# A helical minibinder against a DUF1844 protein

The target was a bacterial DUF1844 domain-containing protein, possibly represented here by a single domain. Its site was mostly helical, with nonpolar side chains lying among polar and charged ones.

Target sequence: MGLLFSIHTGALAALGDVPDPHSAETRPDLQVAKHSIDLLGVLKKKTQGNLDADEERLLDNILYDLRMRFVQLSAGKK

Starting binder, 67 residues: SDDIPEVIEAIADILVKFLEGLKGGPPAAREAKRDALSSLNSLKSRVKSPKLRRFIQLFIEIVEEQL

Predicted starting complex, target first:
């Protein structure tokens, strides 16, 4: 639970949606955002069947939200 | 150098083991935290790209904040 929250927050910061808690810089970093989304996708694959229902739902919601935000930002519509 | 997909896969493997250790109760969780930090630092030492090293450092800090 806490781990997924921290990863989500870091990815949102990389997209420019929240302040980055681990950096004084506030600029978006699409590489960090992309790497975070990729990591969460790999985590979903590796943990399939081993997470409880709340954890699976949270992970799926985070991935969907971040992927949609990343596509929008990558399209240059900001 | 650095192979971005392999680094991401390595981080994921470390985090999966950490999550499994968290289920074992407080002594197992503390050991899993030490193991995850050791593995992340080892991975970071093998990675040359400053941006990938910073990305790995993010997970070191996240794991340090757990427990």
């Amino acid at each position: 639970m806490g781990l997924l929250f921290s990863i989500h927050t870091g990815a949102l910061a990389a997209l420019g949606d929240v302040p980055d808690p681990h950096s004084a810089e506030t600029r978006p970093d699409l590489q960090v955002a992309k790497h975070s989304i990729d990591l969460l996708g790999v985590l979903k694959k590796k943990t399939q069947g081993n997470l409880d229902a709340d954890e699976e739902r949270l992970l799926d919601n985070i991935l969907y939200d971040l992927r949609m935000r990343f596509v929008q930002l990558s399209a240059g519509k900001k | 150098s650095d192979d971005i997909p392999e680094v991401i896969e390595a981080i994921a493997d470390i985090l999966v083991k950490f999550l499994e250790g968290l289920k074992g109760g407080p002594p197992a969780a503390r050991e899993a935290k030490r193991d995850a930090l050791s593995s992340l630092n080892s991975l970071k030492s093998r990675v040359k790209s400053p941006k990938l090293r910073r990305f790995i450092q993010l997970f070191i800090e996240i794991v340090e904040e757990q427990l």

All structures and binding outcomes described here were computed, and none was measured.

The binder's first helix lay along the target from His35 to Lys46, while its third reached target Ser6, Ile7 and the stretch from Asp29 to Leu39. A script chose the changes and made each variant from the best design so far, called the current lead.

## I4V

Binder Ile4, in the first helix, rested against target His35. The I4V variant was predicted to perform better against the target than the starting design, and became the current lead. Valine only grazed His35, while distant binder Gln66 gained contact with target Leu3. The shorter side chain may have let the binder settle differently, but the local contacts did not explain the gain.

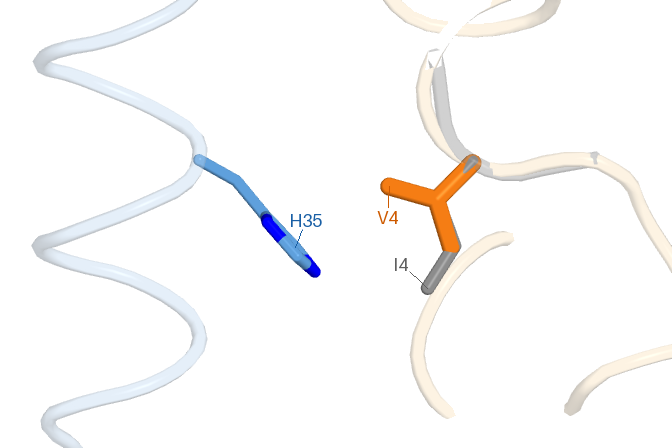
I4V beside target His35, with the old side chain in gray, the new one in orange and the target in blue. Throughout, dashed lines are the polar contacts of just the one model drawn; the text goes by what most predictions agree on, which may be fewer bonds.

## R54K+L58M

In the current lead, neither Arg54 nor Leu58 of the binder's third helix touched the target steadily. The binder with R54K+L58M was predicted to outbind that lead, and both changes were carried forward. Lys54 brushed target Asp29, and Met58 lay against target Gly10. Flexible methionine may have filled the space over a residue with no side chain, although neither change was tested alone.

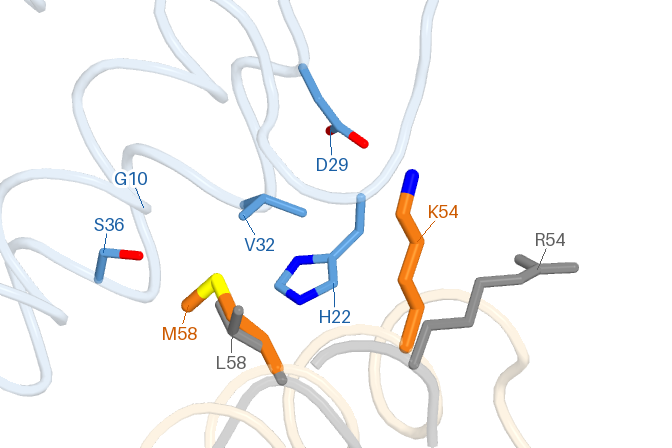
R54K+L58M with target Gly10, His22, Asp29, Val32 and Ser36.

## V4N+I8Y

Binder Val4 touched target His35, and Ile8, one helical turn along, met target His35, Asp38 and Leu39. The V4N+I8Y variant was computed to bind far worse and was dropped. Asn4 made no lasting contact. Tyr8 hydrogen-bonded to His35 and still met Asp38, but lost Leu39. The new polar bond probably could not repay the lost nonpolar packing.

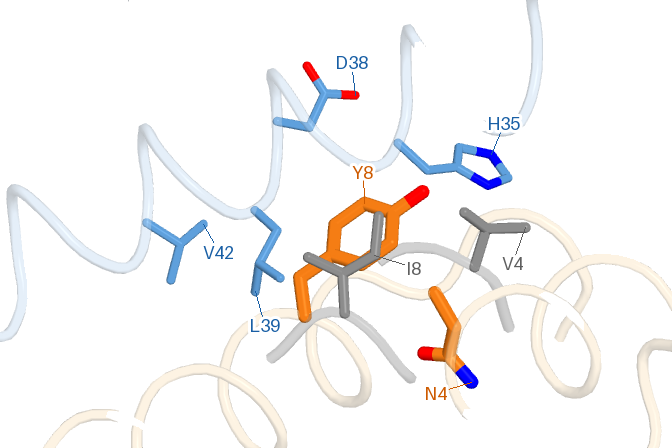
V4N+I8Y with target His35, Asp38, Leu39 and Val42.

## D13E+Q66E

Asp13, in the binder's first helix, formed a salt bridge with target Lys46. Gln66, in its terminal loop, lay against target Leu3 and hydrogen-bonded to that residue's backbone and to target Ser6. The predicted effect of D13E+Q66E was much weaker binding, so the lead stood. Glu13 kept the salt bridge, whereas Glu66 had no steady partner. Position 66 was the likelier cause, since a carboxylate cannot donate hydrogen bonds as an amide does.

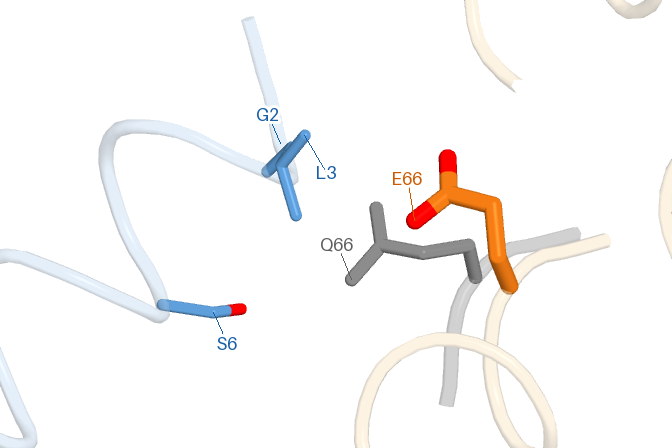
Q66E with target Gly2, Leu3 and Ser6.

## D13Q+F55L

Binder Asp13 paired with target Lys46, and Phe55, in the third helix, covered target His35, Ser36 and Leu39. D13Q+F55L gave a much worse predicted binder and was set aside. Gln13 still touched Lys46 but had no charge to pair with it, and Leu55 fell short of Leu39. Target Leu3 also lost its contact with binder Leu15 and its backbone bond to binder Gln66. Either change could have been responsible.

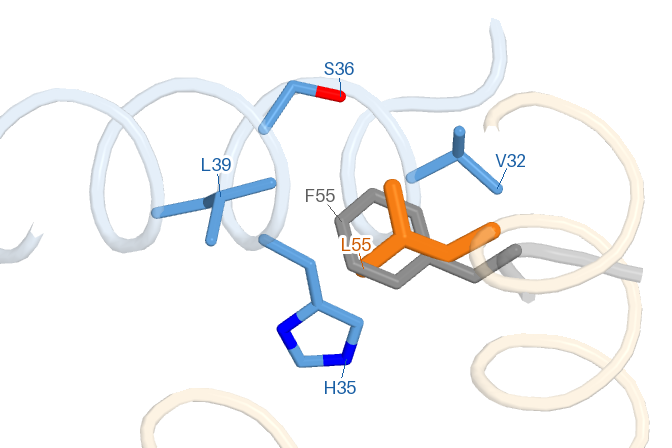
F55L with target Val32, His35, Ser36 and Leu39.

## I8F+A12V

On the binder's first helix, Ile8 met target His35, Asp38 and Leu39, and Ala12 sat against target Val42 and Lys46. I8F+A12V was modelled as far looser than the current lead and was not kept. The variant could not be placed reliably on the target, leaving its contacts unknown. Enlarging two side chains on one closely fitted face may have held the helices apart.

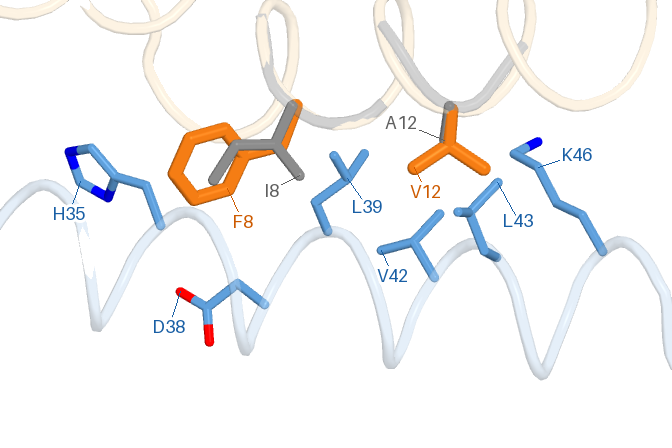
I8F+A12V laid onto the earlier design's pose, with target His35, Asp38, Leu39, Val42, Leu43 and Lys46.

## E61N

Glu61, in the binder's third helix, touched and hydrogen-bonded to His22 in a target loop. The E61N variant was predicted to perform on par with the current lead, which stayed in place. Asn61 made no consistent contact, suggesting that this hydrogen bond was dispensable.

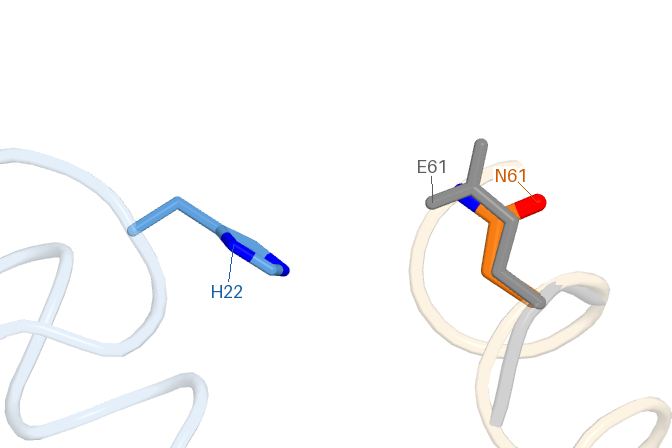
E61N beside target His22.

## E61S

The same binder glutamate, partner to target His22, was next changed to serine. The binder with E61S was expected to underperform the current lead and was discarded. Ser61 scarcely reached His22. Asparagine had given up the same hydrogen bond without cost, so the contacts did not explain the difference.

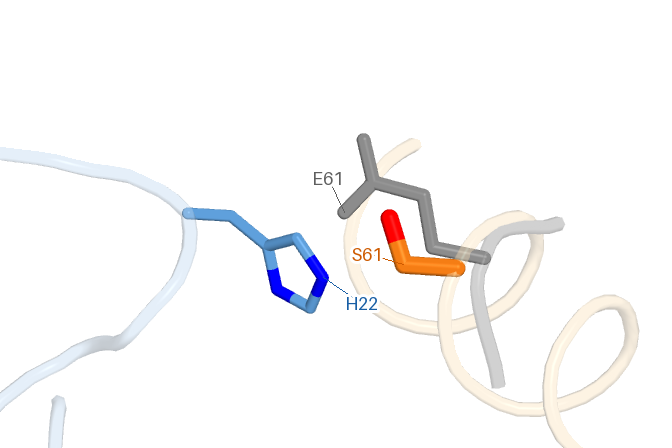
E61S beside target His22.

## K51P

Lys51, at the start of the binder's third helix, formed a salt bridge with target Asp29 and touched target Gln31. The K51P variant bound about equally in the prediction and was not adopted. Pro51 retained only Gln31. Proline is often comfortable in a helix's first turn, which may have offset the lost charge pair.

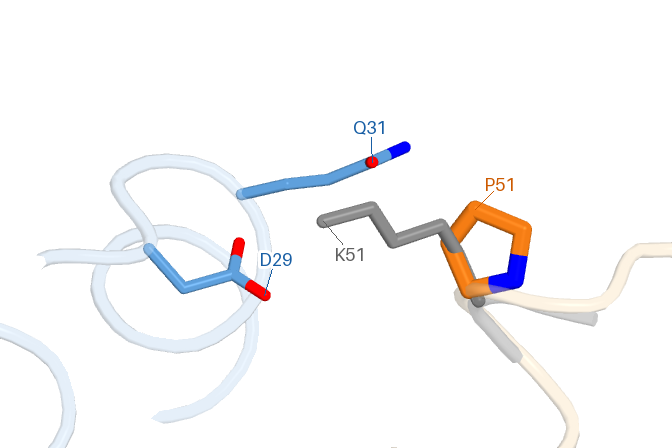
K51P with target Asp29 and Gln31.

## L15W+L19M

In the binder's first helix, Leu15 contacted target Leu3 and Leu43, and Leu19 contacted target Met1 and Leu3. The computed effect of L15W+L19M was far weaker binding, and the lead was retained. Trp15 added target Ile7, but Met19 only skimmed Leu3, and binder Gln66 lost its hydrogen bonds to target Leu3 and Ser6. The bulky indole may have displaced this end of the interface, though methionine's share could not be separated.

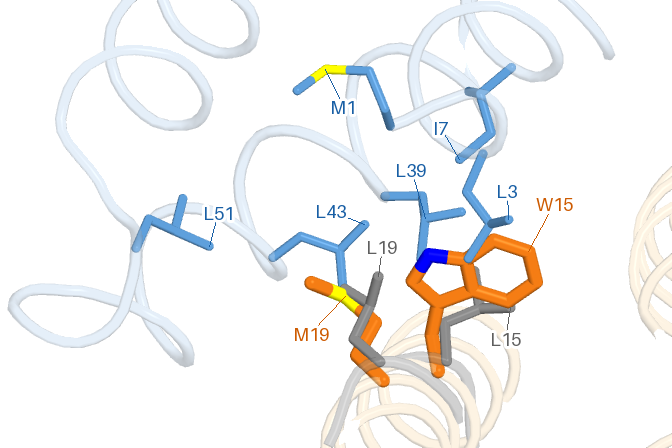
L15W+L19M with target Met1, Leu3, Ile7, Leu39, Leu43 and Leu51.

## F59V

Phe59, in the binder's third helix, lay against target Ile7 and Leu39. F59V brought no clear change in predicted binding and was not carried forward. Val59 hardly reached Leu39, but binder Ala12, Leu15 and Leu52 gained contacts with target Leu43, Leu39 and His35, respectively. This repacking plausibly compensated for the missing ring.

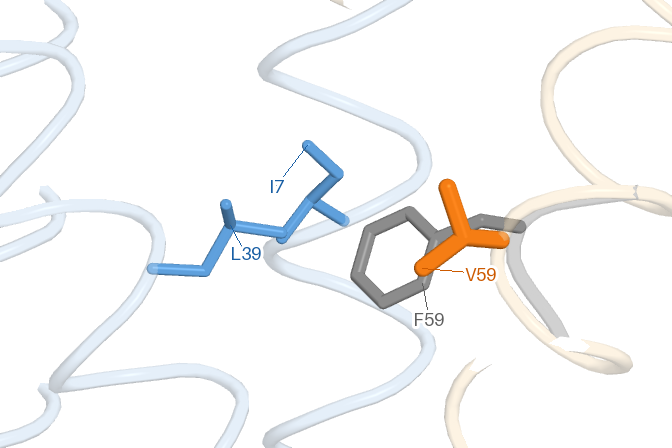
F59V with target Ile7 and Leu39.

## F55L+E61N

Binder Phe55 covered target His35, Ser36 and Leu39, while binder Glu61 hydrogen-bonded to target His22. F55L+E61N was modelled as tighter than the current lead and replaced it. Leu55 kept His35 and Ser36, and Asn61 rested on His22. Binder Glu65 gained a hydrogen bond to target Ser6, and binder Lys51 and Lys54 settled against target Asp29 and Val32, respectively, although binder Leu15 left target Leu3.

Because E61N alone had been neutral, the smaller leucine probably helped the third helix seat, at least alongside Asn61. That also cast suspicion on D13Q in the earlier D13Q+F55L variant.

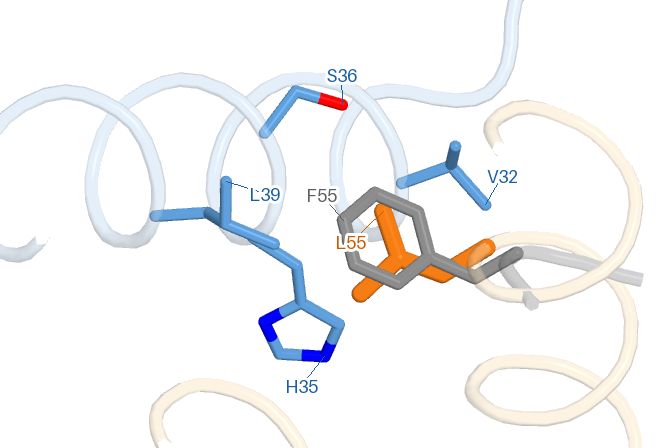
F55L with target Val32, His35, Ser36 and Leu39.

## K51W+I62M

On the binder's third helix, Lys51 paired with target Asp29 and touched target Gln31, while Ile62 met target Ser6 and Ile7. The K51W+I62M variant was predicted to perform far worse than the current lead and was dropped. No dependable model of the complex emerged. Trading a charged side chain for a large aromatic one may have disturbed docking near Asp29, but neither change was isolated.

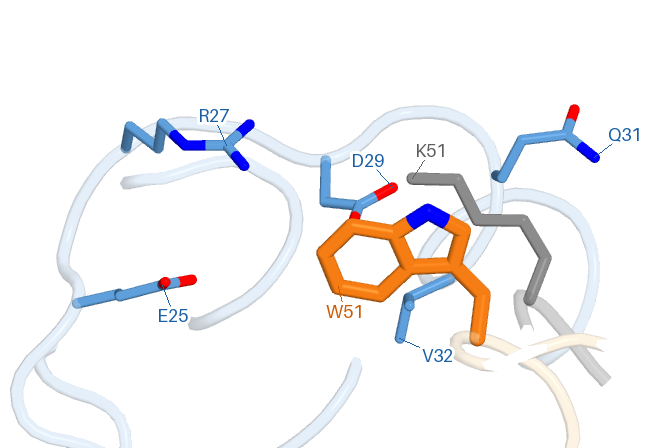
K51W with target Glu25, Arg27, Asp29, Gln31 and Val32.

## E65A+Q66M

Glu65, ending the binder's third helix, hydrogen-bonded to target Ser6 and His22, and neighbouring Gln66 to target Ser6 and the Leu3 backbone. The binder with E65A+Q66M was computed to fall far below the current lead, which stood. Ala65 had no stable contact, and Met66 kept only packing against Leu3. New packing elsewhere apparently could not replace the hydrogen-bond network.

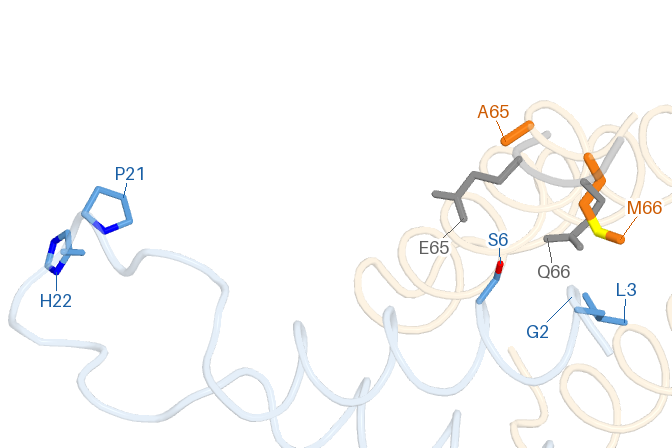
E65A+Q66M with target Gly2, Leu3, Ser6, Pro21 and His22.

## D13E+I62A

Binder Asp13 formed its salt bridge with target Lys46, and binder Ile62 touched target Ser6 and Ile7. The D13E+I62A variant was expected to bind about equally and was not retained. Glu13 preserved the bridge, and Ala62 kept only Ser6. Binder Leu15 and Gln66 gained target Leu43 and Gly2, respectively, perhaps balancing the loss of Ile7.

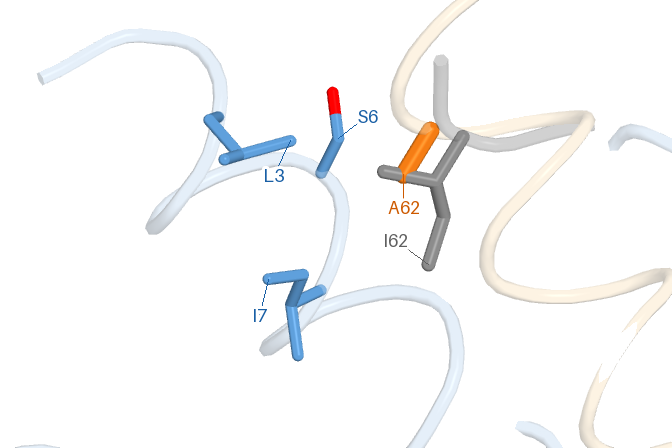
I62A with target Leu3, Ser6 and Ile7.

## I62A

Binder Ile62, against target Ser6 and Ile7, was then shortened alone. Predicted binding became neither stronger nor weaker, leaving the lead unchanged. Ala62 again kept Ser6, and binder Gln66 again reached target Gly2. The similar outcomes with and without D13E implied that either acid served at position 13, and pointed further to Q66E as the harmful part of D13E+Q66E.

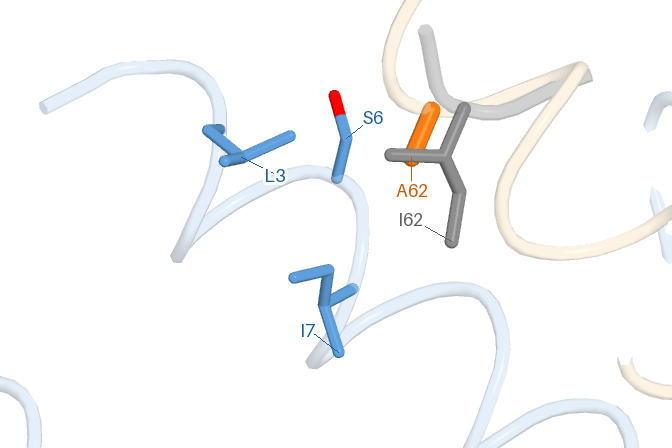
I62A beside target Leu3, Ser6 and Ile7.

## V16L

Val16, in the binder's first helix, leaned on target Lys46. V16L gave a far worse predicted binder and was rejected. Leu16 reached target Leu43 as well as Lys46, but binder Lys23 lost its hydrogen bond to the backbone of target Asn50. Binder Phe18 left target Leu3, and binder Asp13 no longer nestled against Lys46. The longer side chain probably acted as a wedge, gaining contact locally while loosening its neighbours.

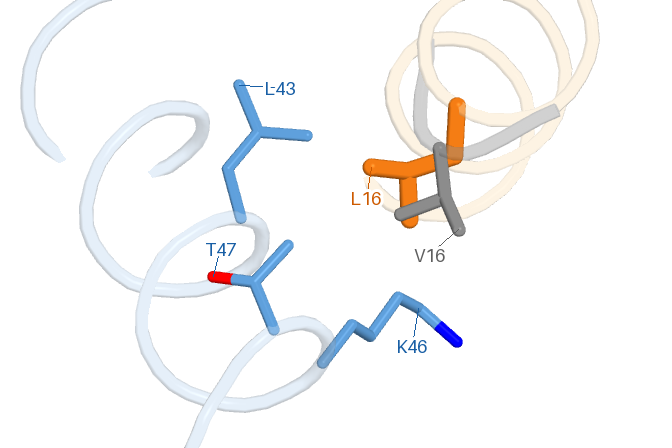
V16L with target Leu43, Lys46 and Thr47.

## The resulting design: I4V+R54K+F55L+L58M+E61N

The best design was the lead established by F55L+E61N. It was predicted to bind far better than the start, with a confidently modelled interface.

Final sequence: SDDVPEVIEAIADILVKFLEGLKGGPPAAREAKRDALSSLNSLKSRVKSPKLRKLIQMFINIVEEQL

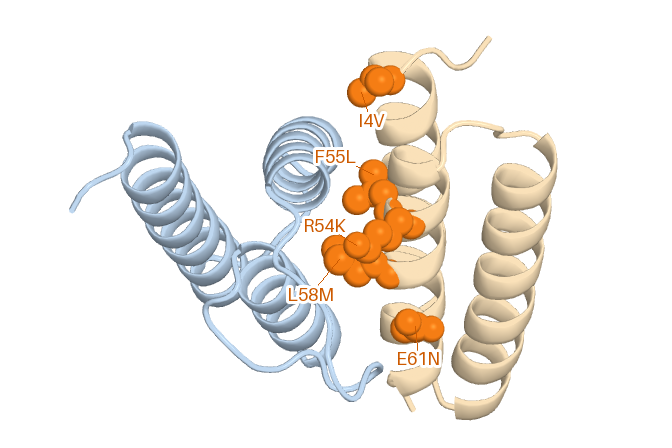
The whole final complex, with the target in pale blue, the binder in pale orange and the side chains changed by I4V+R54K+F55L+L58M+E61N as orange spheres.

## What the target asked of a binder

On the binder's first helix, the predictions favored compact nonpolar side chains: Val4, Ile8, Ile11, Ala12 and Val16, following the target from His35 through Leu39 and Val42 to Lys46. Binder Glu9 and an acid at position 13 paired with that lysine. Further along, binder Phe18 and Leu19 covered target Leu3, and binder Lys23 bonded to the backbone of target Asn50.

On the third helix, they favored Lys54 together with Met58, near target Asp29 and Gly10, and Leu55 together with Asn61, near target His35 and His22. At the binder's end, they favored the hydrogen bonds of Glu65 and Gln66 to target Ser6, His22 and the Leu3 backbone. Binder positions 59 and 62 tolerated smaller residues, and position 51 tolerated proline.

The predictions argued against added bulk on the first helix, most directly at position 16 and, in paired changes, at 8, 12 and 15. They also disfavored serine at 61 and paired changes that removed the charge at 13, placed tryptophan at 51 or replaced the amide at 66. A close fit that preserved the polar anchors generally fared better than extra contact from a larger side chain.